Recognition of a Streptomyces ANTAR domain-containing protein by an antibody Fv

A proline flanked by glycine and aspartate marks the binding site on this target, an ANTAR domain-containing protein from Streptomyces. It lies in a loop with a leucine and a second proline, and the site extends onto strands bearing both nonpolar and charged side chains.

Target sequence: MSVSTCPAVGTPDSSPLPLSRIAAAPLPELLASVNGKVVDGPDLPGVGGGMIERAGRVVFAMRPQQPAEERDLLVRQLLAHREGYSRDEVQAAFAAL

Starting heavy and light variable domains: VH: QVQLQESGPGLVKPSETLSLTCTVSGFSISGYSWHWVRQAPGKGLEWLGVINSSGKTKYNTPFTSRLTISVDTSKNQFSLKLSSVTAADTAVYYCARLYLWAFDHWGQGTLVTVSS VL: EIVLTQSPDFQSVTPKEKVTITCRASQSDEYFLHWYQQKPDQSPKLLIKHISTLESGIPSRFSGSGSGTDFTLTINSLEAEDAATYYCQQLERMPVTFGQGTKLEIK

In silico complex, binder last:
């Protein structure tokens, strides 16, 4: 269990991202849609990453030296949780890839 | 309503081992990182170390030879042992939960005095 | 290790005044700077996370700002209950470190 998530603190967007797009769209496109940025976070045991909202930007703070594929998947999972999708919905959508 | 509660002896003799347990209630210990922080009387906060639910740890450098943090997920507890204590180890000891890189829940703290 | 230096160490203040506490980091911190309040004989309480996000249940008179190495906690109109010691804390880089604290007393 290496995922840390933040409950959404900012105001809701005008339209939510569909889960199918979160699962399949190119990551740079998804990041742009939320004014998002991926950065290295601290190297804590068992923490793969988390999401921070600050100054109108969504920041995905990920474990340093994390494999790119693992990072991509986790960022998409964090984004899906931010959009309000349940854990079961996210697991089902990502398993169907 | 997450609650953390430290427990253990309040008096420890020099050269012996300080041993504390943090009991977590209202929430599962799995999925978060769990920390020990201490505060010597009249002084600031000092981070000691972290453990996750699978037992992986990281310790602050001055304590790597003396500190052991452990977890018992079946009891929803994590523990601290600090060996070879001196008067400099007298402090209030806090357990804390880290969430999104900030300590959002703290135990009430327990004073441990190292004295002959 | 990132050293956090707070200023001032202590301040005696009048109710309703604006109070500013600073925290200077020895290395840049972009997102992982937090503020805690600790009243006498109590555990620390998270006030502000990620530089400027107010924790749930914290009065809006508290605010945080800053970037790079310089960060500020502001109490816009001091209340008597705000007499406490305030700590900044970083986790940009392990190990976790805290500032030395700023004690506020009421005149």
């Amino acid at each position: 269990m290496s995922v840390s998530t933040c409950p959404a603190v900012g105001t809701p967007d005008s339209s939510p991202l569909p889960l199918s797009r979160i699962a399949a769209a190119p990551l740079p496109e998804l990041l742009a849609s939320v004014n998002g940025k991926v950065v290295d976070g601290p190297d804590l045991p068992g923490v793969g990453g988390g999401m921070i909202e600050r100054a109108g930007r969504v920041v995905f703070a990920m474990r340093p030296q994390q494999p790119a594929e693992e990072r991509d998947l986790l960022v998409r999972q964090l984004l899906a949780h931010r959009e309000g999708y349940s854990r079961d919905e996210v697991q089902a959508a990502f398993a169907a890839l | 309503q997450v609650q953390l509660q430290e427990s253990g002896p309040g008096l420890v003799k020099p050269s012996e081992t300080l041993s504390l347990t943090c009991t977590v209630s209202g929430f599962s210990i799995s999925g978060y990182s769990w920390h020990w922080v201490r505060q010597a009387p009249g002084k600031g906060l000092e981070w000691l170390g972290v453990i996750n639910s699978s037992g992986k740890t990281k310790y602050n450098t001055p304590f790597t030879s003396r500190l052991t943090i452990s977890v018992d997920t079946s009891k929803n507890q994590f523990s601290l042992k600090l060996s070879s204590v001196t008067a400099a180890d007298t402090a209030v000891y806090y357990c804390a939960r880290l969430y999104l890189w900030a300590f959002d829940h703290w135990g009430q703290g327990t004073l441990v005095t190292v004295s002959s | 290790e990132i050293v956090l230096t707070q200023s001032p160490d202590f301040q005696s203040v009048t109710p309703k005044e604006k109070v500013t506490i600073t925290c200077r980091a020895s290395q840049s911190d972009e997102y992982f700077l937090h503020w805690y309040q600790q009243k006498p004989d109590q555990s620390p309480k998270l006030l502000i996370k990620h530089i400027s996000t107010l924790e749930s249940g914290i009065p809006s008179r508290f605010s945080g700002s800053g970037s790079g190495t310089d960060f500020t906690l502001t109490i816009n109109s001091l209340e008597a209950e705000d007499a406490a010691t305030y700590y900044c804390q970083q986790l940009e880089r392990m190990p976790v470190t805290f500032g030395q604290g700023t004690k506020l007393e009421i005149k």

All structures and outcomes here are computed predictions, untested by experiment. Residues are numbered sequentially along each chain, not by an antibody convention. Binder residues are labelled heavy or light, and unlabelled residues belong to the target.

The starting design meets the loop from G41 to V47 with both chains. Heavy CDR-H2 lies against P45, CDR-H3 and CDR-L3 touch P42 and L44, and CDR-L1 and CDR-L2 reach the strands around I52 and R54.

Round 1 pairs light Y31L in CDR-L1 with light L91F in CDR-L3. The tyrosine rests on V39 and V59, and the leucine on P42. Predicted affinity falls, and the starting design stays. The variant cannot be placed on the target with confidence, so its contacts are unknown. Either a lost ring over the valines or crowding near P42 could be responsible.

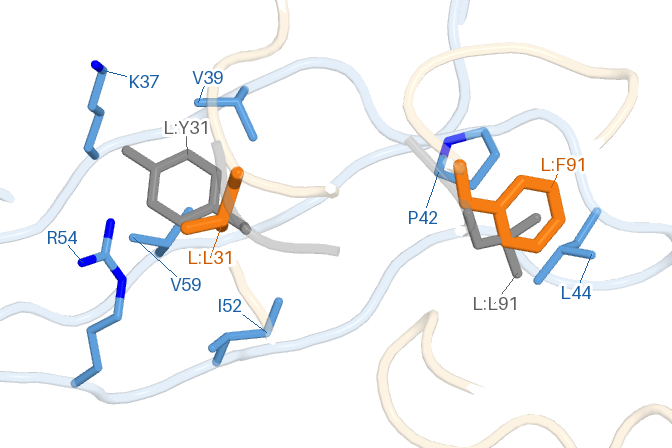
Light Y31L and light L91F near V39, P42 and V59, with old side chains gray, new ones orange and target residues blue. Dashes in these pictures mark polar contacts in a single prediction; the text follows the consensus of the predictions, so the two can differ.

Round 2 makes heavy N52F in CDR-H2 and light F32S in CDR-L1. The asparagine touches P45, while the phenylalanine spans G41, P42, I52 and A61. The result is a large predicted loss, and both edits are dropped. Again no reliable binding arrangement emerges. Serine probably cannot replace a ring that bridges loop and strands, although the added bulk at heavy 52 may also contribute.

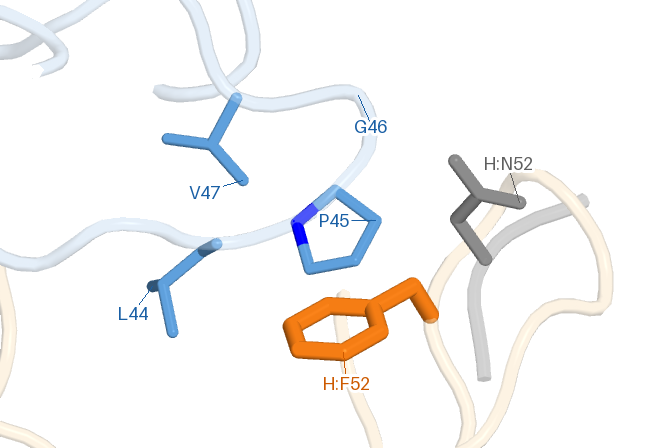
Heavy N52F beside L44, P45, G46 and V47.

Round 3 combines heavy N52D, next to P45, with heavy W101F in CDR-H3, where tryptophan lies against P42, G49, G50, I52 and A61. The modelled interaction gets stronger, making this the best design so far. The aspartate keeps P45, reaches G46 and forms a hydrogen bond to its backbone. The phenylalanine covers much the same patch as tryptophan, exchanging G49 for V47. Glycine leaves its backbone accessible to polar partners, so the new bond may help, but a better fit of the smaller ring is also possible.

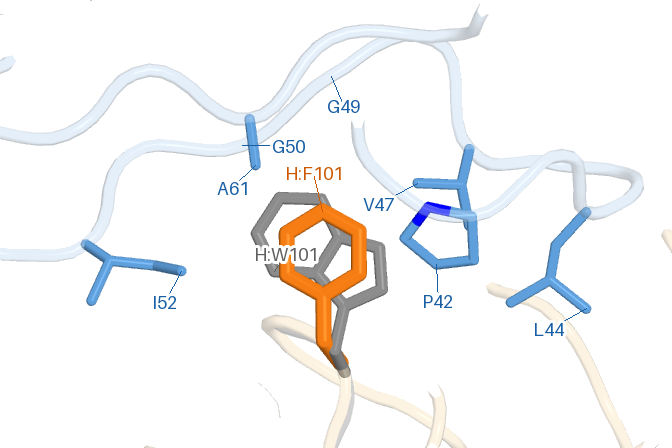
Heavy W101F among P42, V47, G50, I52 and A61.

Round 4 tries heavy K56G, removing a CDR-H2 side chain that leans on P45. Predicted affinity is about the same, and the edit is not kept. Glycine only grazes P45, while heavy L98 and heavy F101 gain contact with L44 and light L91 loses it. The lysine's contribution seems small or easily offset.

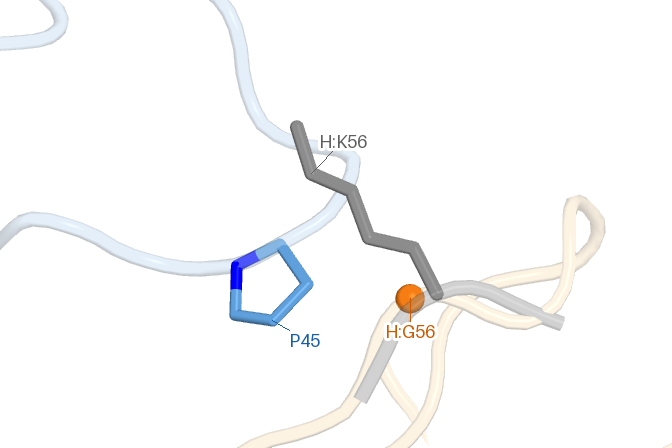
Heavy K56G beside P45.

Round 5 makes heavy F101V, replacing the ring that contacts P42, V47, G50, I52 and A61. This edit is predicted to diminish binding sharply, so phenylalanine stays. Valine retains only P42. Elsewhere, R54 loses light I51 and gains a hydrogen bond with the backbone of light E30. The short, branched side chain apparently cannot reach from the loop to the strands, which suggests that being nonpolar is not enough here.

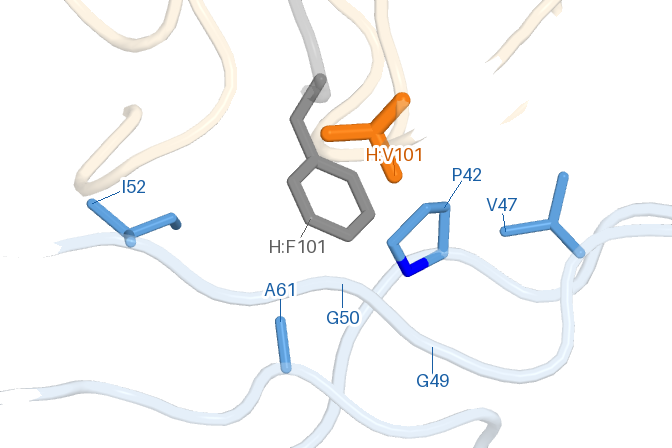
Heavy F101V with P42, V47, G50, I52 and A61.

Round 6 joins heavy V50D in CDR-H2 to light S52V in CDR-L2. The valine sits against P45, and the serine scarcely reaches R54. The variant is expected to be a weaker binder and is set aside. The aspartate still meets P45 and the new valine rests on R54, but heavy K56 leaves P45 and light I51 leaves R54. Heavy L98 and heavy F101 pick up L44. A plausible cost is shielding a charge from water against a proline, which offers it no hydrogen bond donor, though the two edits cannot be separated.

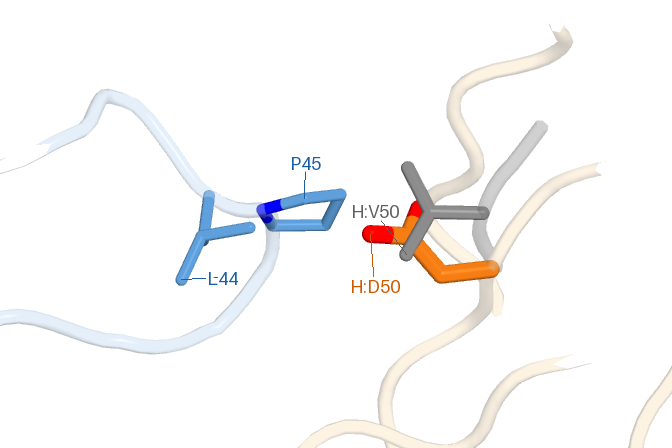
Heavy V50D next to L44 and P45.

Round 7 introduces light T53V in CDR-L2 and light M94L in CDR-L3. The threonine brushes E53, and the methionine lies on L44. Predicted affinity rises, and both edits are carried forward. The valine settles against R54, which loses light I51 and bonds to the backbone of light E30, while the leucine keeps L44. Arginine's hydrocarbon stem can accept nonpolar neighbours, and leucine is less flexible than methionine, so either edit could account for the gain.

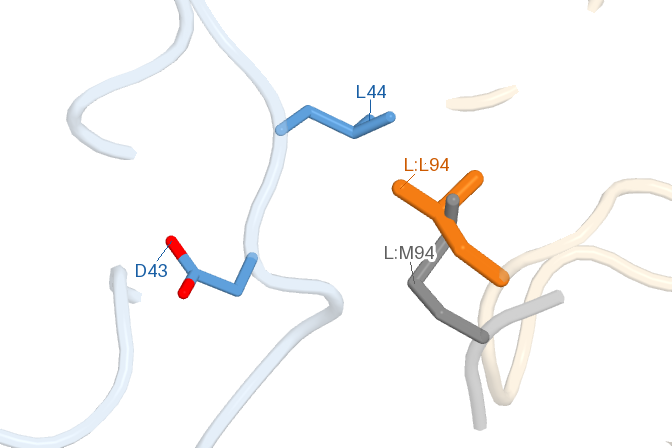
Light M94L beside D43 and L44.

Round 8 reverses a charge in CDR-L3 with light E92R, at a glutamate that hardly touches P42. The edit is predicted to boost binding and joins the best design so far. Arginine makes only glancing contact with G41 and P42, so direct contacts do not explain the result. One possibility is a more favorable charge at a distance from the acidic D40 and D43.

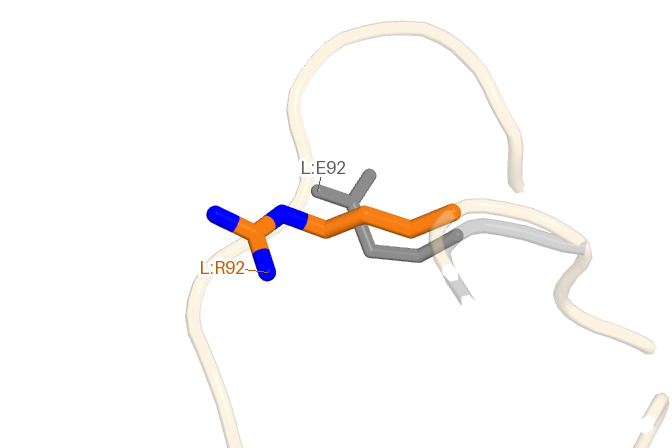
Light E92R, with no target residue close enough to be drawn.

Round 9 makes heavy D52H and, in CDR-H3, heavy L100N. The aspartate touches P45 and G46 and bonds to the G46 backbone, whereas the leucine just skims M51. There is a predicted gain, and both edits are kept. Histidine preserves the contact and bond with G46, and asparagine lies against M51 and forms a hydrogen bond to its backbone. Heavy K58 loses its salt bridge and hydrogen bond with D43. An amide is well suited to exposed strand backbone, but the benefit could also come from replacing an acid near a loop that carries D43.

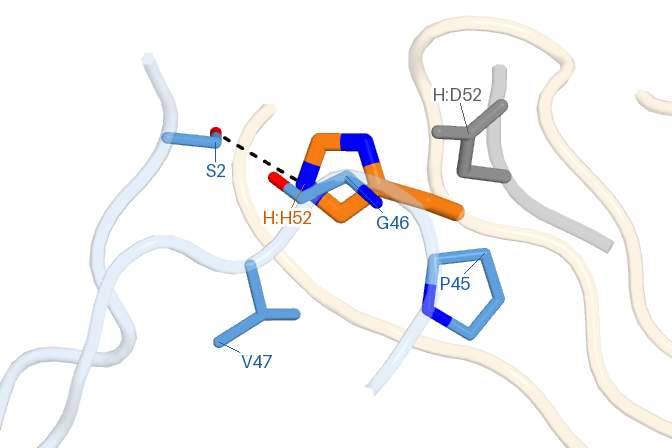
Heavy D52H alongside P45, G46 and V47.

Round 10 enlarges the valine on R54 through light V53I. The modelled interaction is essentially unchanged, and valine is retained. Isoleucine also rests on R54, so its extra carbon seems to add little. Contact with L44 passes from light L91 to heavy L98, and heavy N100 lets go of M51, a hint that this bond is not essential.

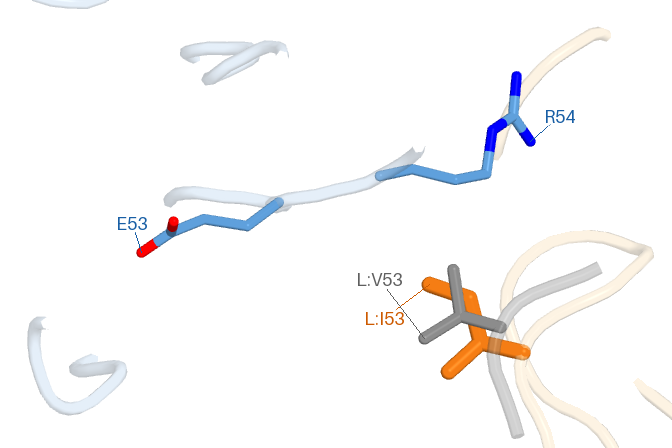
Light V53I near E53 and R54.

Round 11 pairs heavy H52S with light Y31S. The histidine bonds to the G46 backbone, and the tyrosine now bonds to K37 while covering V39, I52, R54 and V59. The modelled interaction gets weaker, and neither edit survives. Heavy S52 touches P45 without the G46 bond, and light S31 only brushes I52 and V59. Among other shifts, heavy K58 regains D43. Both variants lacking this tyrosine fare worse, which suggests that its broad ring matters, although each carries a second edit.

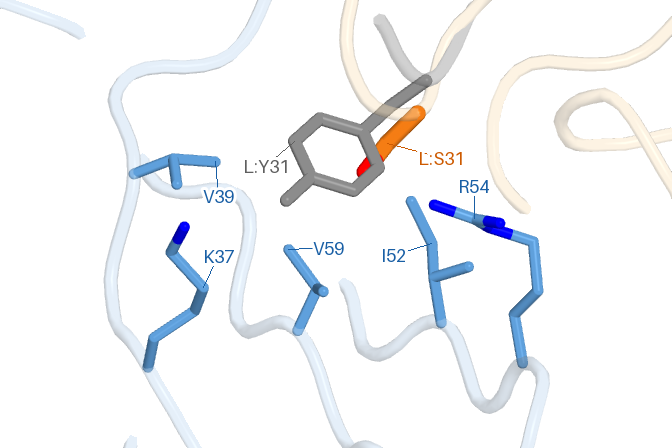
Light Y31S facing K37, V39, I52, R54 and V59.

Round 12 places light I51W and light S52Y in CDR-L2, where both old residues have only marginal contact with R54. Predicted affinity falls, and the pair is discarded. The tyrosine lies on R54 and forms a hydrogen bond with it, while the tryptophan remains peripheral. Light F32 gains V39 and heavy L98 gains L44, but the bonds from light E30 to R54 and from heavy N100 to M51 disappear. The large rings may disturb the existing fit more than their new contacts repay.

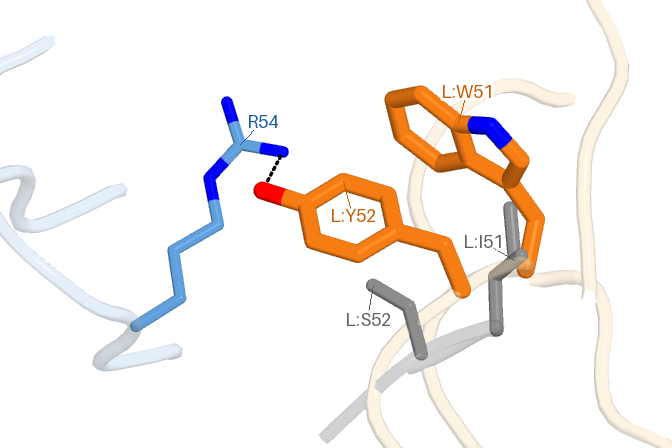
Light S52Y and light I51W beside R54.

Round 13 adds a hydroxyl with heavy F101Y, on the ring that now touches P42, L44, G50, I52 and A61. Predicted affinity holds steady, so phenylalanine remains. Tyrosine keeps those contacts and bonds to the backbones of G50 and A61. Light E30 gains a salt bridge with K37, and heavy N100 loses M51. The new bonds may merely balance that loss and the cost of taking a hydroxyl out of water.

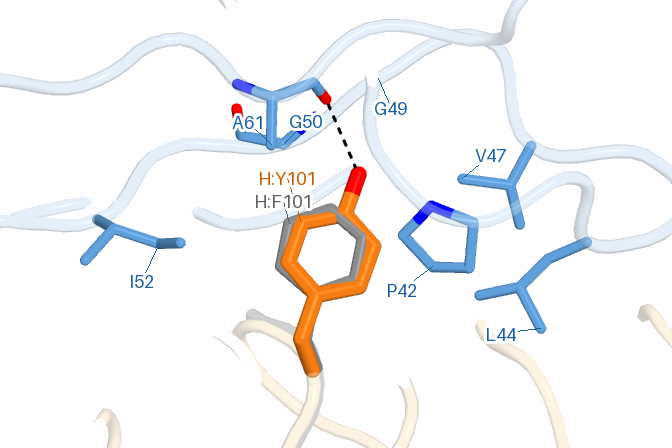
Heavy F101Y among P42, L44, G50, I52 and A61.

Round 14 combines heavy Y32V in CDR-H1 with heavy N100G. The tyrosine has no consistent target contact, and the asparagine bonds to the M51 backbone. The variant is expected to bind about as well and is not adopted. Valine likewise makes no lasting contact, glycine scarcely meets M51, and heavy L98 gains L44. This is further reason not to credit round 9 to the M51 bond alone.

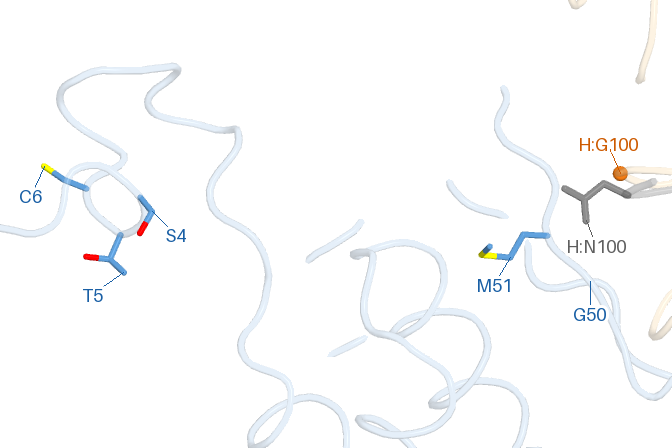
Heavy N100G near G50, M51 and the segment from S4 to C6.

Round 15 makes heavy L98N in CDR-H3 and light L94G. The heavy-chain leucine grazes L44, and the light-chain leucine rests against it. There is no clear predicted change, and both leucines stay. Asparagine still grazes L44, glycine loses steady contact, and heavy F101 exchanges I52 for G49. These leucines may be dispensable because other binder residues also cover L44.

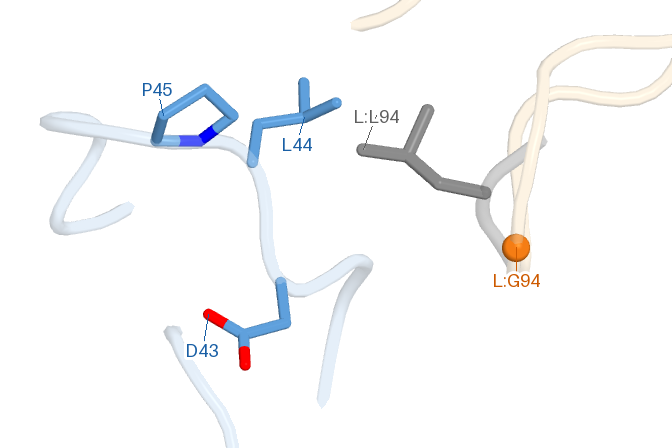
Light L94G beside D43, L44 and P45.

Round 16 tries heavy F101E at the ring contacting P42, L44, G50, I52 and A61. The outcome is a predicted loss, and the edit is rejected. The binder shifts on the target, with glutamate touching V47 and bonding to the G48 backbone. New contacts appear, including a salt bridge from light E30 to R54, but heavy V50 loses P45 and heavy H52 loses G46. The largely nonpolar patch probably accommodates a carboxylate poorly.

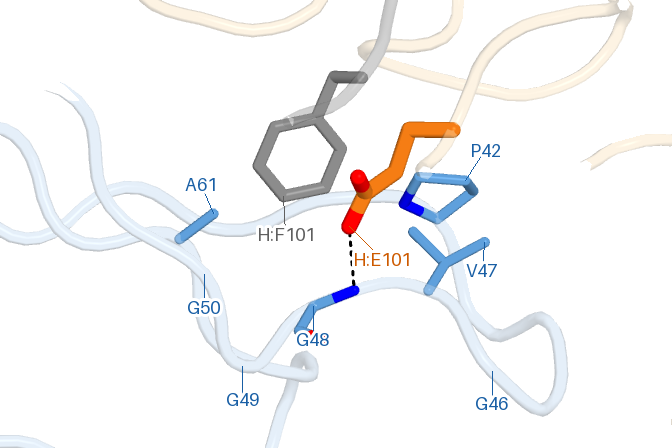
Heavy F101E with P42, V47, G48, G50 and A61.

The best design overall is the one from round 9, which is expected to be a much stronger binder than the start. It carries heavy N52H, L100N and W101F together with light T53V, E92R and M94L.

Final design: VH: QVQLQESGPGLVKPSETLSLTCTVSGFSISGYSWHWVRQAPGKGLEWLGVIHSSGKTKYNTPFTSRLTISVDTSKNQFSLKLSSVTAADTAVYYCARLYNFAFDHWGQGTLVTVSS VL: EIVLTQSPDFQSVTPKEKVTITCRASQSDEYFLHWYQQKPDQSPKLLIKHISVLESGIPSRFSGSGSGTDFTLTINSLEAEDAATYYCQQLRRLPVTFGQGTKLEIK

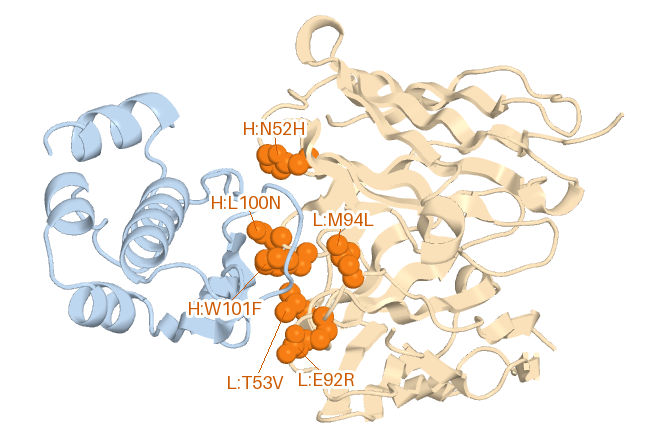
The whole final complex, with the target pale blue, the binder pale orange and side chains that differ from the start as orange spheres.

The predictions favor aromatic coverage of the patch around P42, I52 and A61. The clearest case is heavy 101, where phenylalanine and tyrosine serve about equally, while valine and glutamate lower predicted affinity. Light F32 shares that patch, and light Y31 extends the coverage to V39 and V59, though the evidence for both comes from paired edits.

Around these rings, the favored design has a hydrogen-bonding side chain at heavy 52 for the G46 backbone, and modest nonpolar residues at heavy 50 against P45 and light 53 against R54. Arginine is preferred to glutamate at light 92, despite little direct contact. Heavy 56, 98 and 100 and light 94 appear tolerant of change. The predictions argue against replacing the central rings with small side chains, placing acids against the nonpolar surface, or loading light 51 and 52 with large rings together, and they do not reliably reward an extra hydrogen bond.